A helical minibinder on the sheet of a bacterial acyl-CoA thioesterase

The binder covered one face of a β-sheet in the target, a bacterial acyl-CoA thioesterase. This surface had aromatic and aliphatic side chains across its middle and charged ones scattered around and among them. The binder, an 88-residue helical protein, lay on it with its first two helices and the loop between them. Every structure and binding effect described here was computed by a predictive model, and none was measured.

Target sequence: MVIKTSRVFPSDTNNHNTLFGGRLMTYIDDTASISASRHCRTGIVTASTDSVDFLQPIKNDHSVCLESYVASTGRSSMEIFVKVIAENLKNGERYLAATSFFTFVAIDDNGKT

Starting binder sequence: NRRRREARLRRTLRRMVVIALFMELDDEEVRRAMREMNEKRGRELKSEVKGNPILAKILELVARLMAEGTTDEEKKRIVAEIKRLLAQ

The predicted pose of the binder on its target:
């Protein structure tokens, strides 16, 4: 399990004071890649992001907490589950903002699998 | 074409199992949201797994994993059965 917590700053938000989806995807990929790297201890590449469920927007004045887990493994592949939890920093309310699955592939020093 | 569809359905069902297992690590609000996400996906899949008894059974077992009142011992048995069915 890998955990990443970040604040949402106004500069990272859109006209509705919600975190840009592209910025969130960067957080998700970074967190997921650590889980994959820890599992295989080699170089990795992202093979696919084939499931992202955006459930609720993440507003400014919130923190985002990303939790990633190795969900399944193949010979050189790993499926990583990411849970995205937002917390209102003023009142402590928490909600599920997104879930995602990523597939990573382990590679050798030559970029081969 | 039928192989690709079945592979996609198996992957979706396996991911629903992952969600059902990891929802137990969270407080009630997050757990409820994860359950609702799986329930919506299950309704979407119901017609797609019709005619494939293995996949239909897995979908039923996922619903039992998430059901209130399912004991930890029952969950262990359900997970083992899902793993057996997915290996087929």
């Amino acid at each position: 399990m890998v955990i990443k917590t970040s604040r949402v700053f106004p500069s990272d938000t859109n006209n509705h004071n919600t975190l840009f989806g592209g910025r969130l995807m960067t957080y998700i990929d970074d967190t997921a890649s650590i889980s994959a790297s820890r599992h295989c201890r080699t170089g990795i590449v992202t093979a696919s992001t084939d499931s992202v469920d955006f459930l609720q927007p993440i507003k400014n004045d919130h923190s985002v907490c990303l939790e990633s887990y190795v969900a399944s493994t193949g010979r050189s592949s790993m499926e990583i589950f990411v849970k995205v939890i937002a917390e209102n920093l003023k009142n402590g309310e928490r909600y599920l903002a997104a879930t995602s699955f990523f597939t990573f592939v382990a590679i050798d020093d030559n970029g081969k699998t | 074409n039928r192989r690709r569809r079945e592979a996609r359905l198996r992957r979706t069902l396996r991911r629903m199992v992952v969600i059902a297992l990891f929802m137990e690590l969270d407080d009630e609000e997050v757990r409820r949201a994860m359950r609702e996400m799986n329930e919506k996906r299950g309704r979407e899949l119901k017609s797609e797994v019709k005619g494939n008894p293995i996949l239909a059974k897995i979908l039923e077992l996922v619903a039992r994993l998430m059901a209130e009142g399912t004991t930890d011992e029952e969950k262990k048995r359900i997970v083992a059965e899902i793993k057996r069915l997915l290996a087929q």

In the starting model, V18, I19 and F22 of the binder's first helix covered the target's aromatic patch of Y69, F81 and F101, while binder R14 and R15 reached the acidic edge at target D50 and E79. The loop faced target K83 and R94, and the second helix ran across target I85 and L96 toward D53. Each variant was made from the running best and compared with it.

Variant 1. Three substitutions, D to N at position 26, D to E at position 27 and A to L at position 33, were predicted to diminish binding severely. The complex could no longer be modelled with confidence. Previously, binder D26 and D27 had formed salt bridges with target K83 and R94 respectively, and binder A33 had rested on target L96. Neutralizing position 26 or crowding position 33 could each have done the damage, but the effects were not separable.

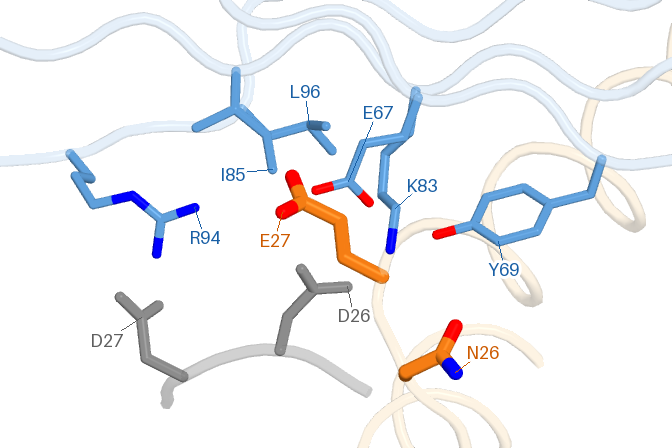
D to N at position 26 and D to E at position 27, laid onto the earlier pose, with old side chains gray, new ones orange and target residues, including E67, K83 and R94, blue. Each close-up shows one of several predicted models, with close polar atoms joined by dashes; only those that persist from model to model count as bonds in the text.

Variant 2. With R to H at position 11 and E to L at position 29, computed binding was essentially unchanged. Position 11 had grazed target D50 and E79 and now grazed only E79, while position 29 stayed at the fringe of target R94. Binder R15 also lost its packing against target E79. Neither charge that was removed had been closely paired, which probably explained the tolerance.

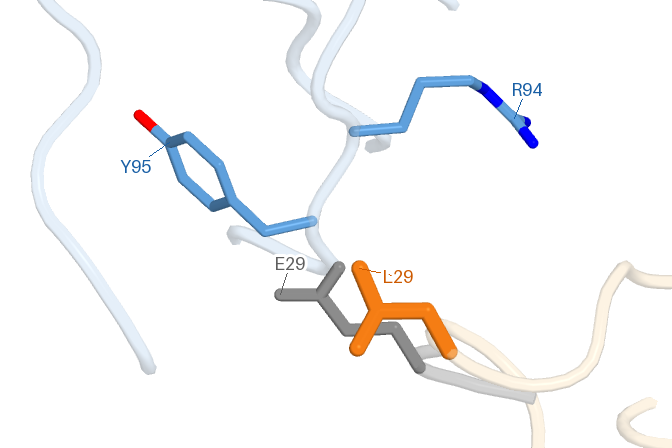
E to L at position 29, with target R94 and Y95.

Variant 3. Changing R to E at position 64 and T to A at position 70 gave a variant that scored level with the running best. Neither site, in the third helix and the following loop, held a lasting contact with the target before or after. Binder M37 slipped off target D53 at no evident cost.

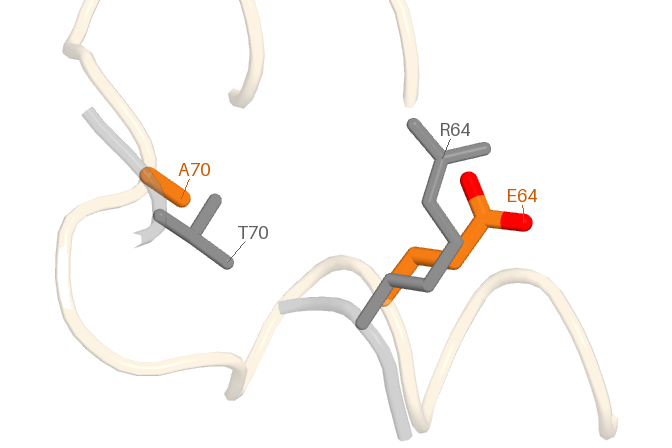
R to E at position 64 and T to A at position 70, with no target residue near enough to draw.

Variant 4. The pairing of R to H at position 15 with L to K at position 25 was expected to help, and it became the running best. Binder R15 had formed salt bridges with target D50 and E79 and leaned on F101. The histidine hydrogen-bonded to E79 and stayed against F101, so a compact polar ring may have suited this boundary between acidic and aromatic surface. At the end of the first helix, K25 gave up the leucine's contact with target Y69, and binder R14 lost its hydrogen bond to target S72. The gain came despite these losses and could not be assigned to either substitution alone.

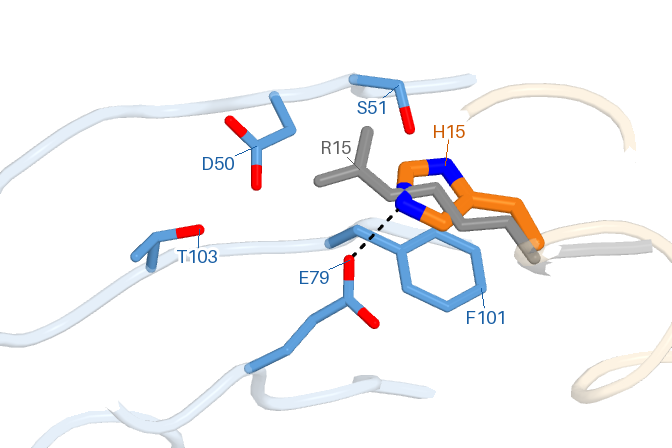
R to H at position 15, with target D50, E79 and F101.

Variant 5. F to M at position 22, together with G to S at position 69, left predicted binding where it was. The methionine covered target Y69 and F81 as the phenylalanine had, although a backbone hydrogen bond to target K83 disappeared. Nonpolar bulk therefore seemed sufficient here, with no need for a ring. Binder position 69, in a loop, made no stable contact in either form.

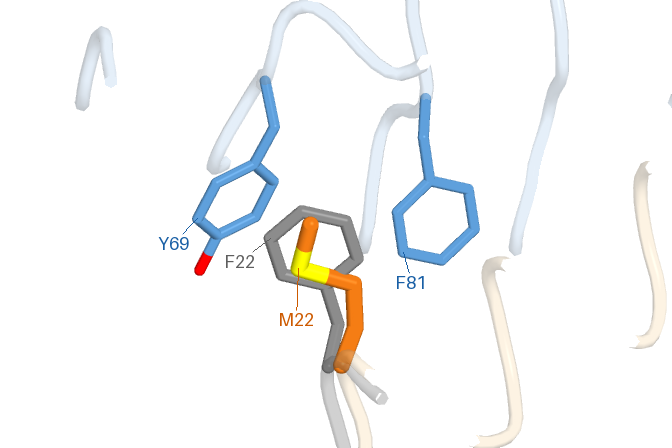
F to M at position 22, with target Y69 and F81.

Variant 6. Computed binding went down with R to A at position 14 and D to E at position 27. The alanine could not replace the salt bridge from binder R14 to target E79, whereas the glutamate preserved the one to target R94. Binder F22 also lost its backbone hydrogen bond to target K83. The missing arginine was the likelier cause, although the longer acid in the loop could not be cleared.

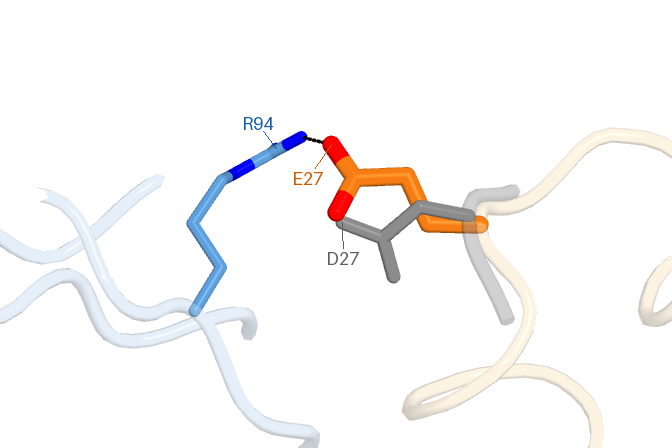
D to E at position 27, with target R94.

Variant 7. A variant carrying D to Y at position 26 and A to L at position 33 scored far below the running best. No reliable binding arrangement emerged. As in variant 1, the binder had lost the acid that paired with target K83 and gained bulk where alanine had fitted against target L96. Binder D26 sat near the like charge of target E67, but any relief from removing it did not rescue either variant. Because positions 26 and 33 changed together both times, either could have been responsible.

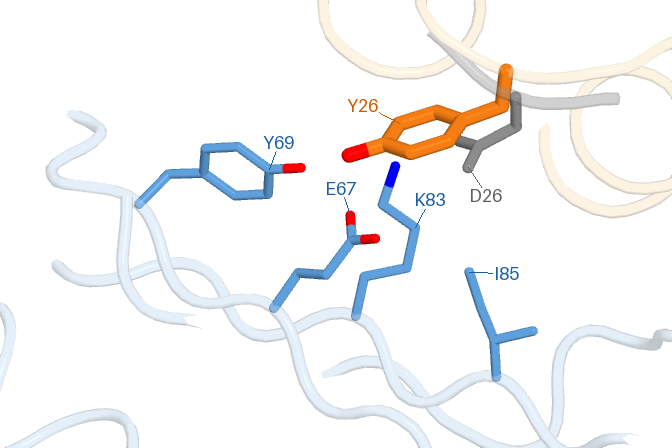
D to Y at position 26, laid onto the earlier pose, with target E67, Y69, K83 and I85.

Variant 8. Together, R to F at position 11, H to Y at position 15 and V to A at position 30 were expected to hurt. The binder shifted on the sheet. Its position 11 moved from target D50 to F101, and Y15 traded the hydrogen bond to target E79 for bonds to D53 and T99, while packing against S51, F81, S100 and F101. In the second helix, V30 had nestled against target I85, Y95 and L96, but alanine merely brushed L96. Binder I19 left target F101, and binder E24 picked up a salt bridge to target K83 as D26 lost its packing there. The new contacts apparently did not repay the disruption of the old fit.

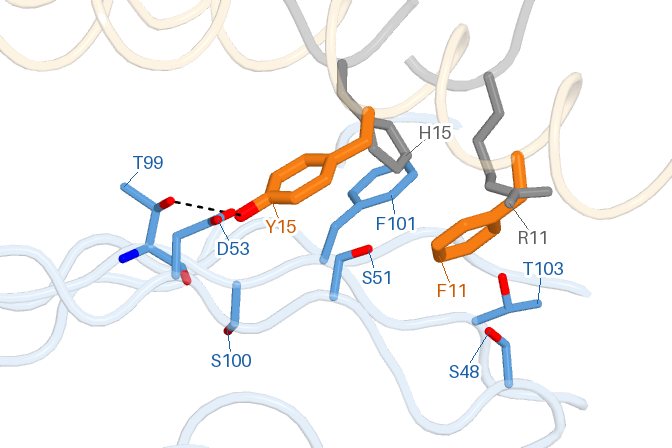
H to Y at position 15 and R to F at position 11, with target S51, D53, T99 and F101.

Variant 9. Predicted binding fell steeply with H to L at position 15 and V to W at position 30. The model found no convincing placement for the binder. Leucine could not offer the histidine's hydrogen bond to target E79, and tryptophan may have been too large for the valine's niche among target I85, Y95 and L96. Either explanation remained possible.

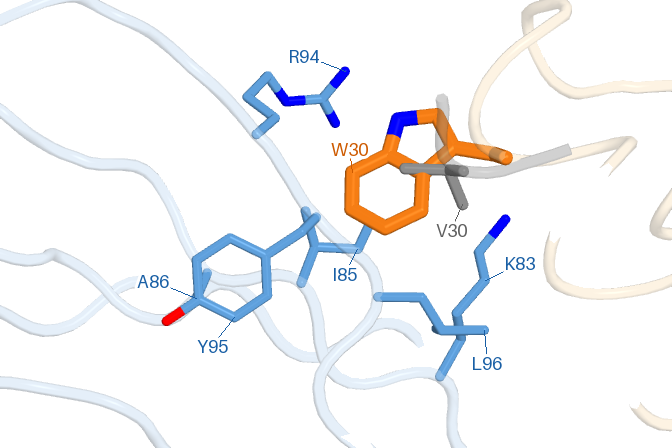
V to W at position 30, with target I85, Y95 and L96.

Variant 10. The combination of F to I at position 22, E to P at position 29 and G to D at position 69 was superior by the score, and all three were carried forward. Isoleucine kept the packing on target Y69 and F81 without the backbone hydrogen bond to K83, much as methionine had. Binder P29 only skimmed target R94, D69 stayed clear of the target, and H15 added packing against target E79. Proline may have steadied the beginning of the second helix, but the contacts offered little explanation for the gain.

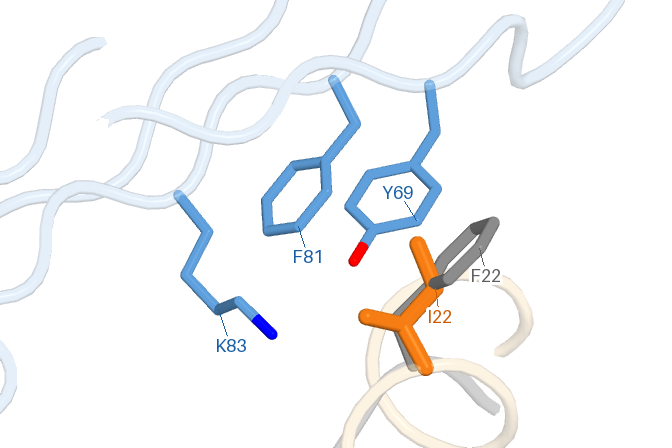
F to I at position 22, with target Y69, F81 and K83.

Variant 11. R to F at position 11 and V to A at position 30, this time without a change at position 15, were predicted to diminish binding sharply. Binder R11 had only grazed target E79, and the phenylalanine found no regular partner. The alanine lost target Y95 and scarcely reached I85 and L96, while binder M34 came away from target F81. Underfilling position 30 was the more plausible cause, consistent with variant 8, although F11 was present in both.

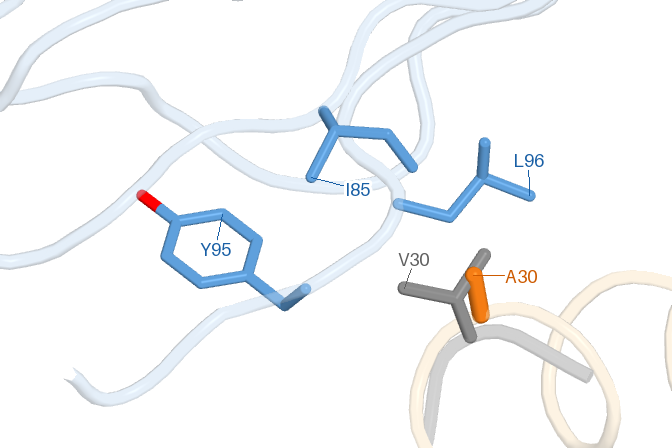
V to A at position 30, with target I85, Y95 and L96.

Variant 12. Computed binding went up with M to L at position 37 and R to K at position 41, making this the running best. Binder M37 had lain on target L55 and T99, whereas leucine lay on D53 and T99. The lysine retained the arginine's salt bridge to target D53, and binder M34 gained contact with target L96. These conservative substitutions may have seated the second helix more snugly, though their separate shares were unknown.

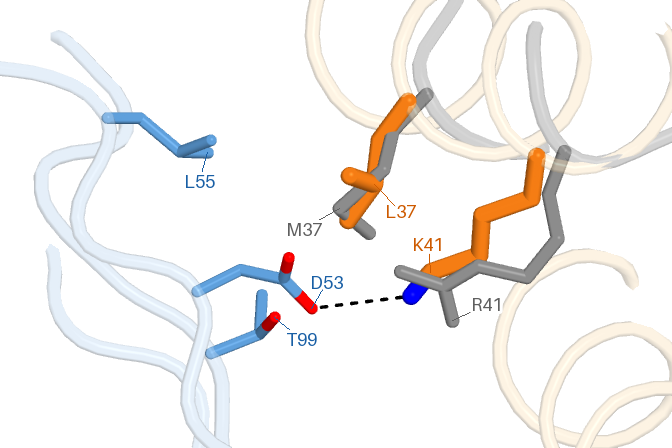
M to L at position 37 and R to K at position 41, with target D53, L55 and T99.

Variant 13. Introducing T to L at position 12 and V to M at position 17 made no appreciable difference to the prediction. Both sites belonged to the first helix, yet neither engaged the target before or after. Binder L37 gained contact with target L55 without detectable benefit.

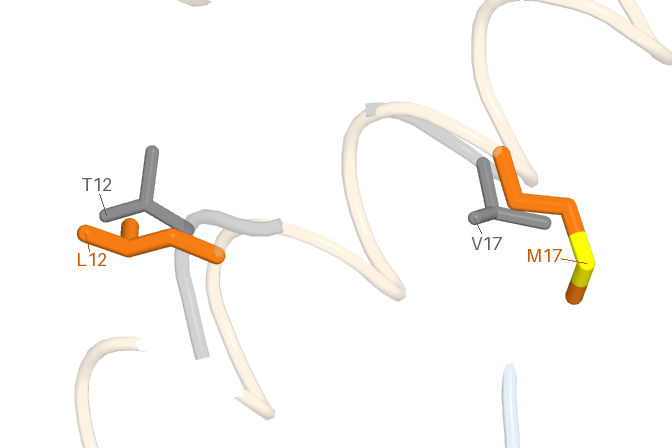
T to L at position 12 and V to M at position 17, with no target residue within drawing range.

Variant 14. K to A at position 46 and K to N at position 83 scored about the same as the running best. These binder lysines, in the second and fourth helices, had no steady partners on the target, and neither did their replacements. Their charges appeared dispensable.

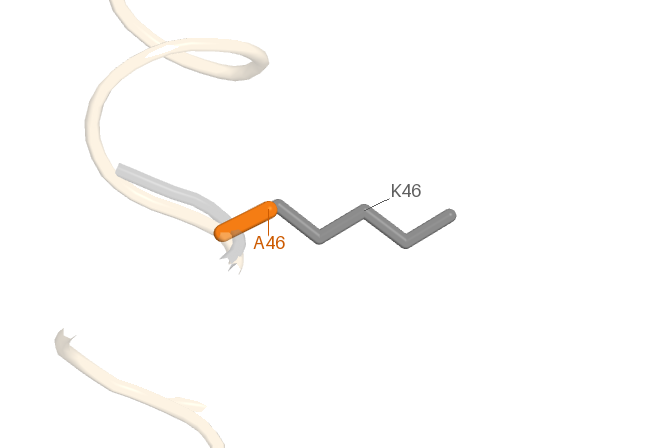
K to A at position 46, with no target residue close enough to show.

Variant 15. E to D at position 6, combined with T to L at position 12, was expected neither to help nor to hurt. Both first-helix positions remained outside the interface. Binder L37 again reached target L55, and again the extra contact brought no predicted gain.

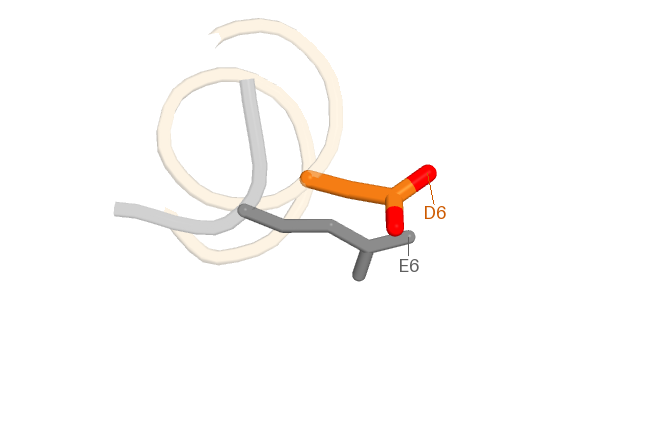
E to D at position 6, with no target residue near enough to appear.

Variant 16. Computed binding held steady with V to M at position 17 and A to M at position 63. Neither methionine, in the first or third helix, settled against the target, any more than the original residues had. The added hydrophobic bulk presumably had nothing on the target to cover.

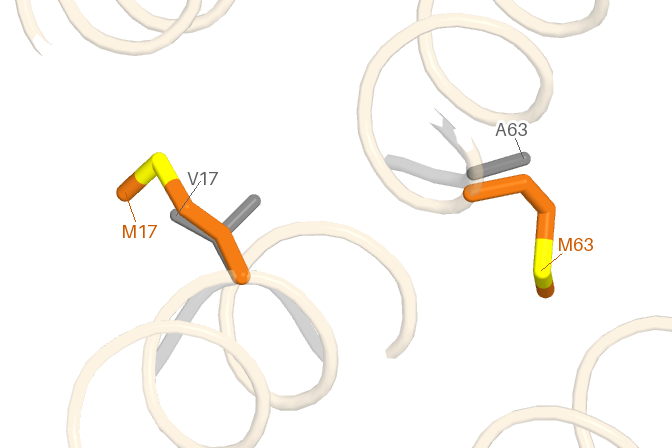
V to M at position 17 and A to M at position 63, with no target residue close enough to draw.

The best design overall was variant 12, which also carried the substitutions of variants 4 and 10. It scored far above the starting binder, and its interface was predicted with confidence.

Final binder sequence: NRRRREARLRRTLRHMVVIALIMEKDDEPVRRAMRELNEKKGRELKSEVKGNPILAKILELVARLMAEDTTDEEKKRIVAEIKRLLAQ

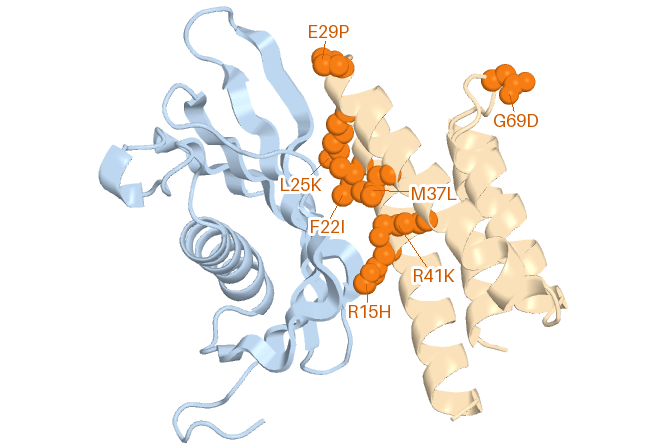
The whole final complex, with the target pale blue, the binder pale orange and side chains that differ from the start as orange spheres.

The predictions favored a closely fitted nonpolar center. Binder V18, I19 and I22 covered the target's Y69, F81 and F101, with methionine or phenylalanine also accommodated at position 22. On the second helix, a medium-sized V30 against target I85 and Y95 and a small A33 against L96 were preferred, alongside M34 on F81, K83 and L96, and L37 on D53 and T99. Positions 18, 19 and 34 were never varied, so their importance rested on modelled contacts alone.

Around that center, the predictions favored complementary polar groups: binder R14 and a hydrogen-bonding H15 for target E79, an acid at position 26 for target K83, and a positive charge at position 41 for target D53. They argued against shrinking or greatly enlarging position 30, enlarging position 33, removing the charges at 14 or 26, and placing phenylalanine at 11 or tyrosine or leucine at 15, although each of these was tested only alongside other substitutions. Variants confined to positions away from the sheet made little difference to predicted binding.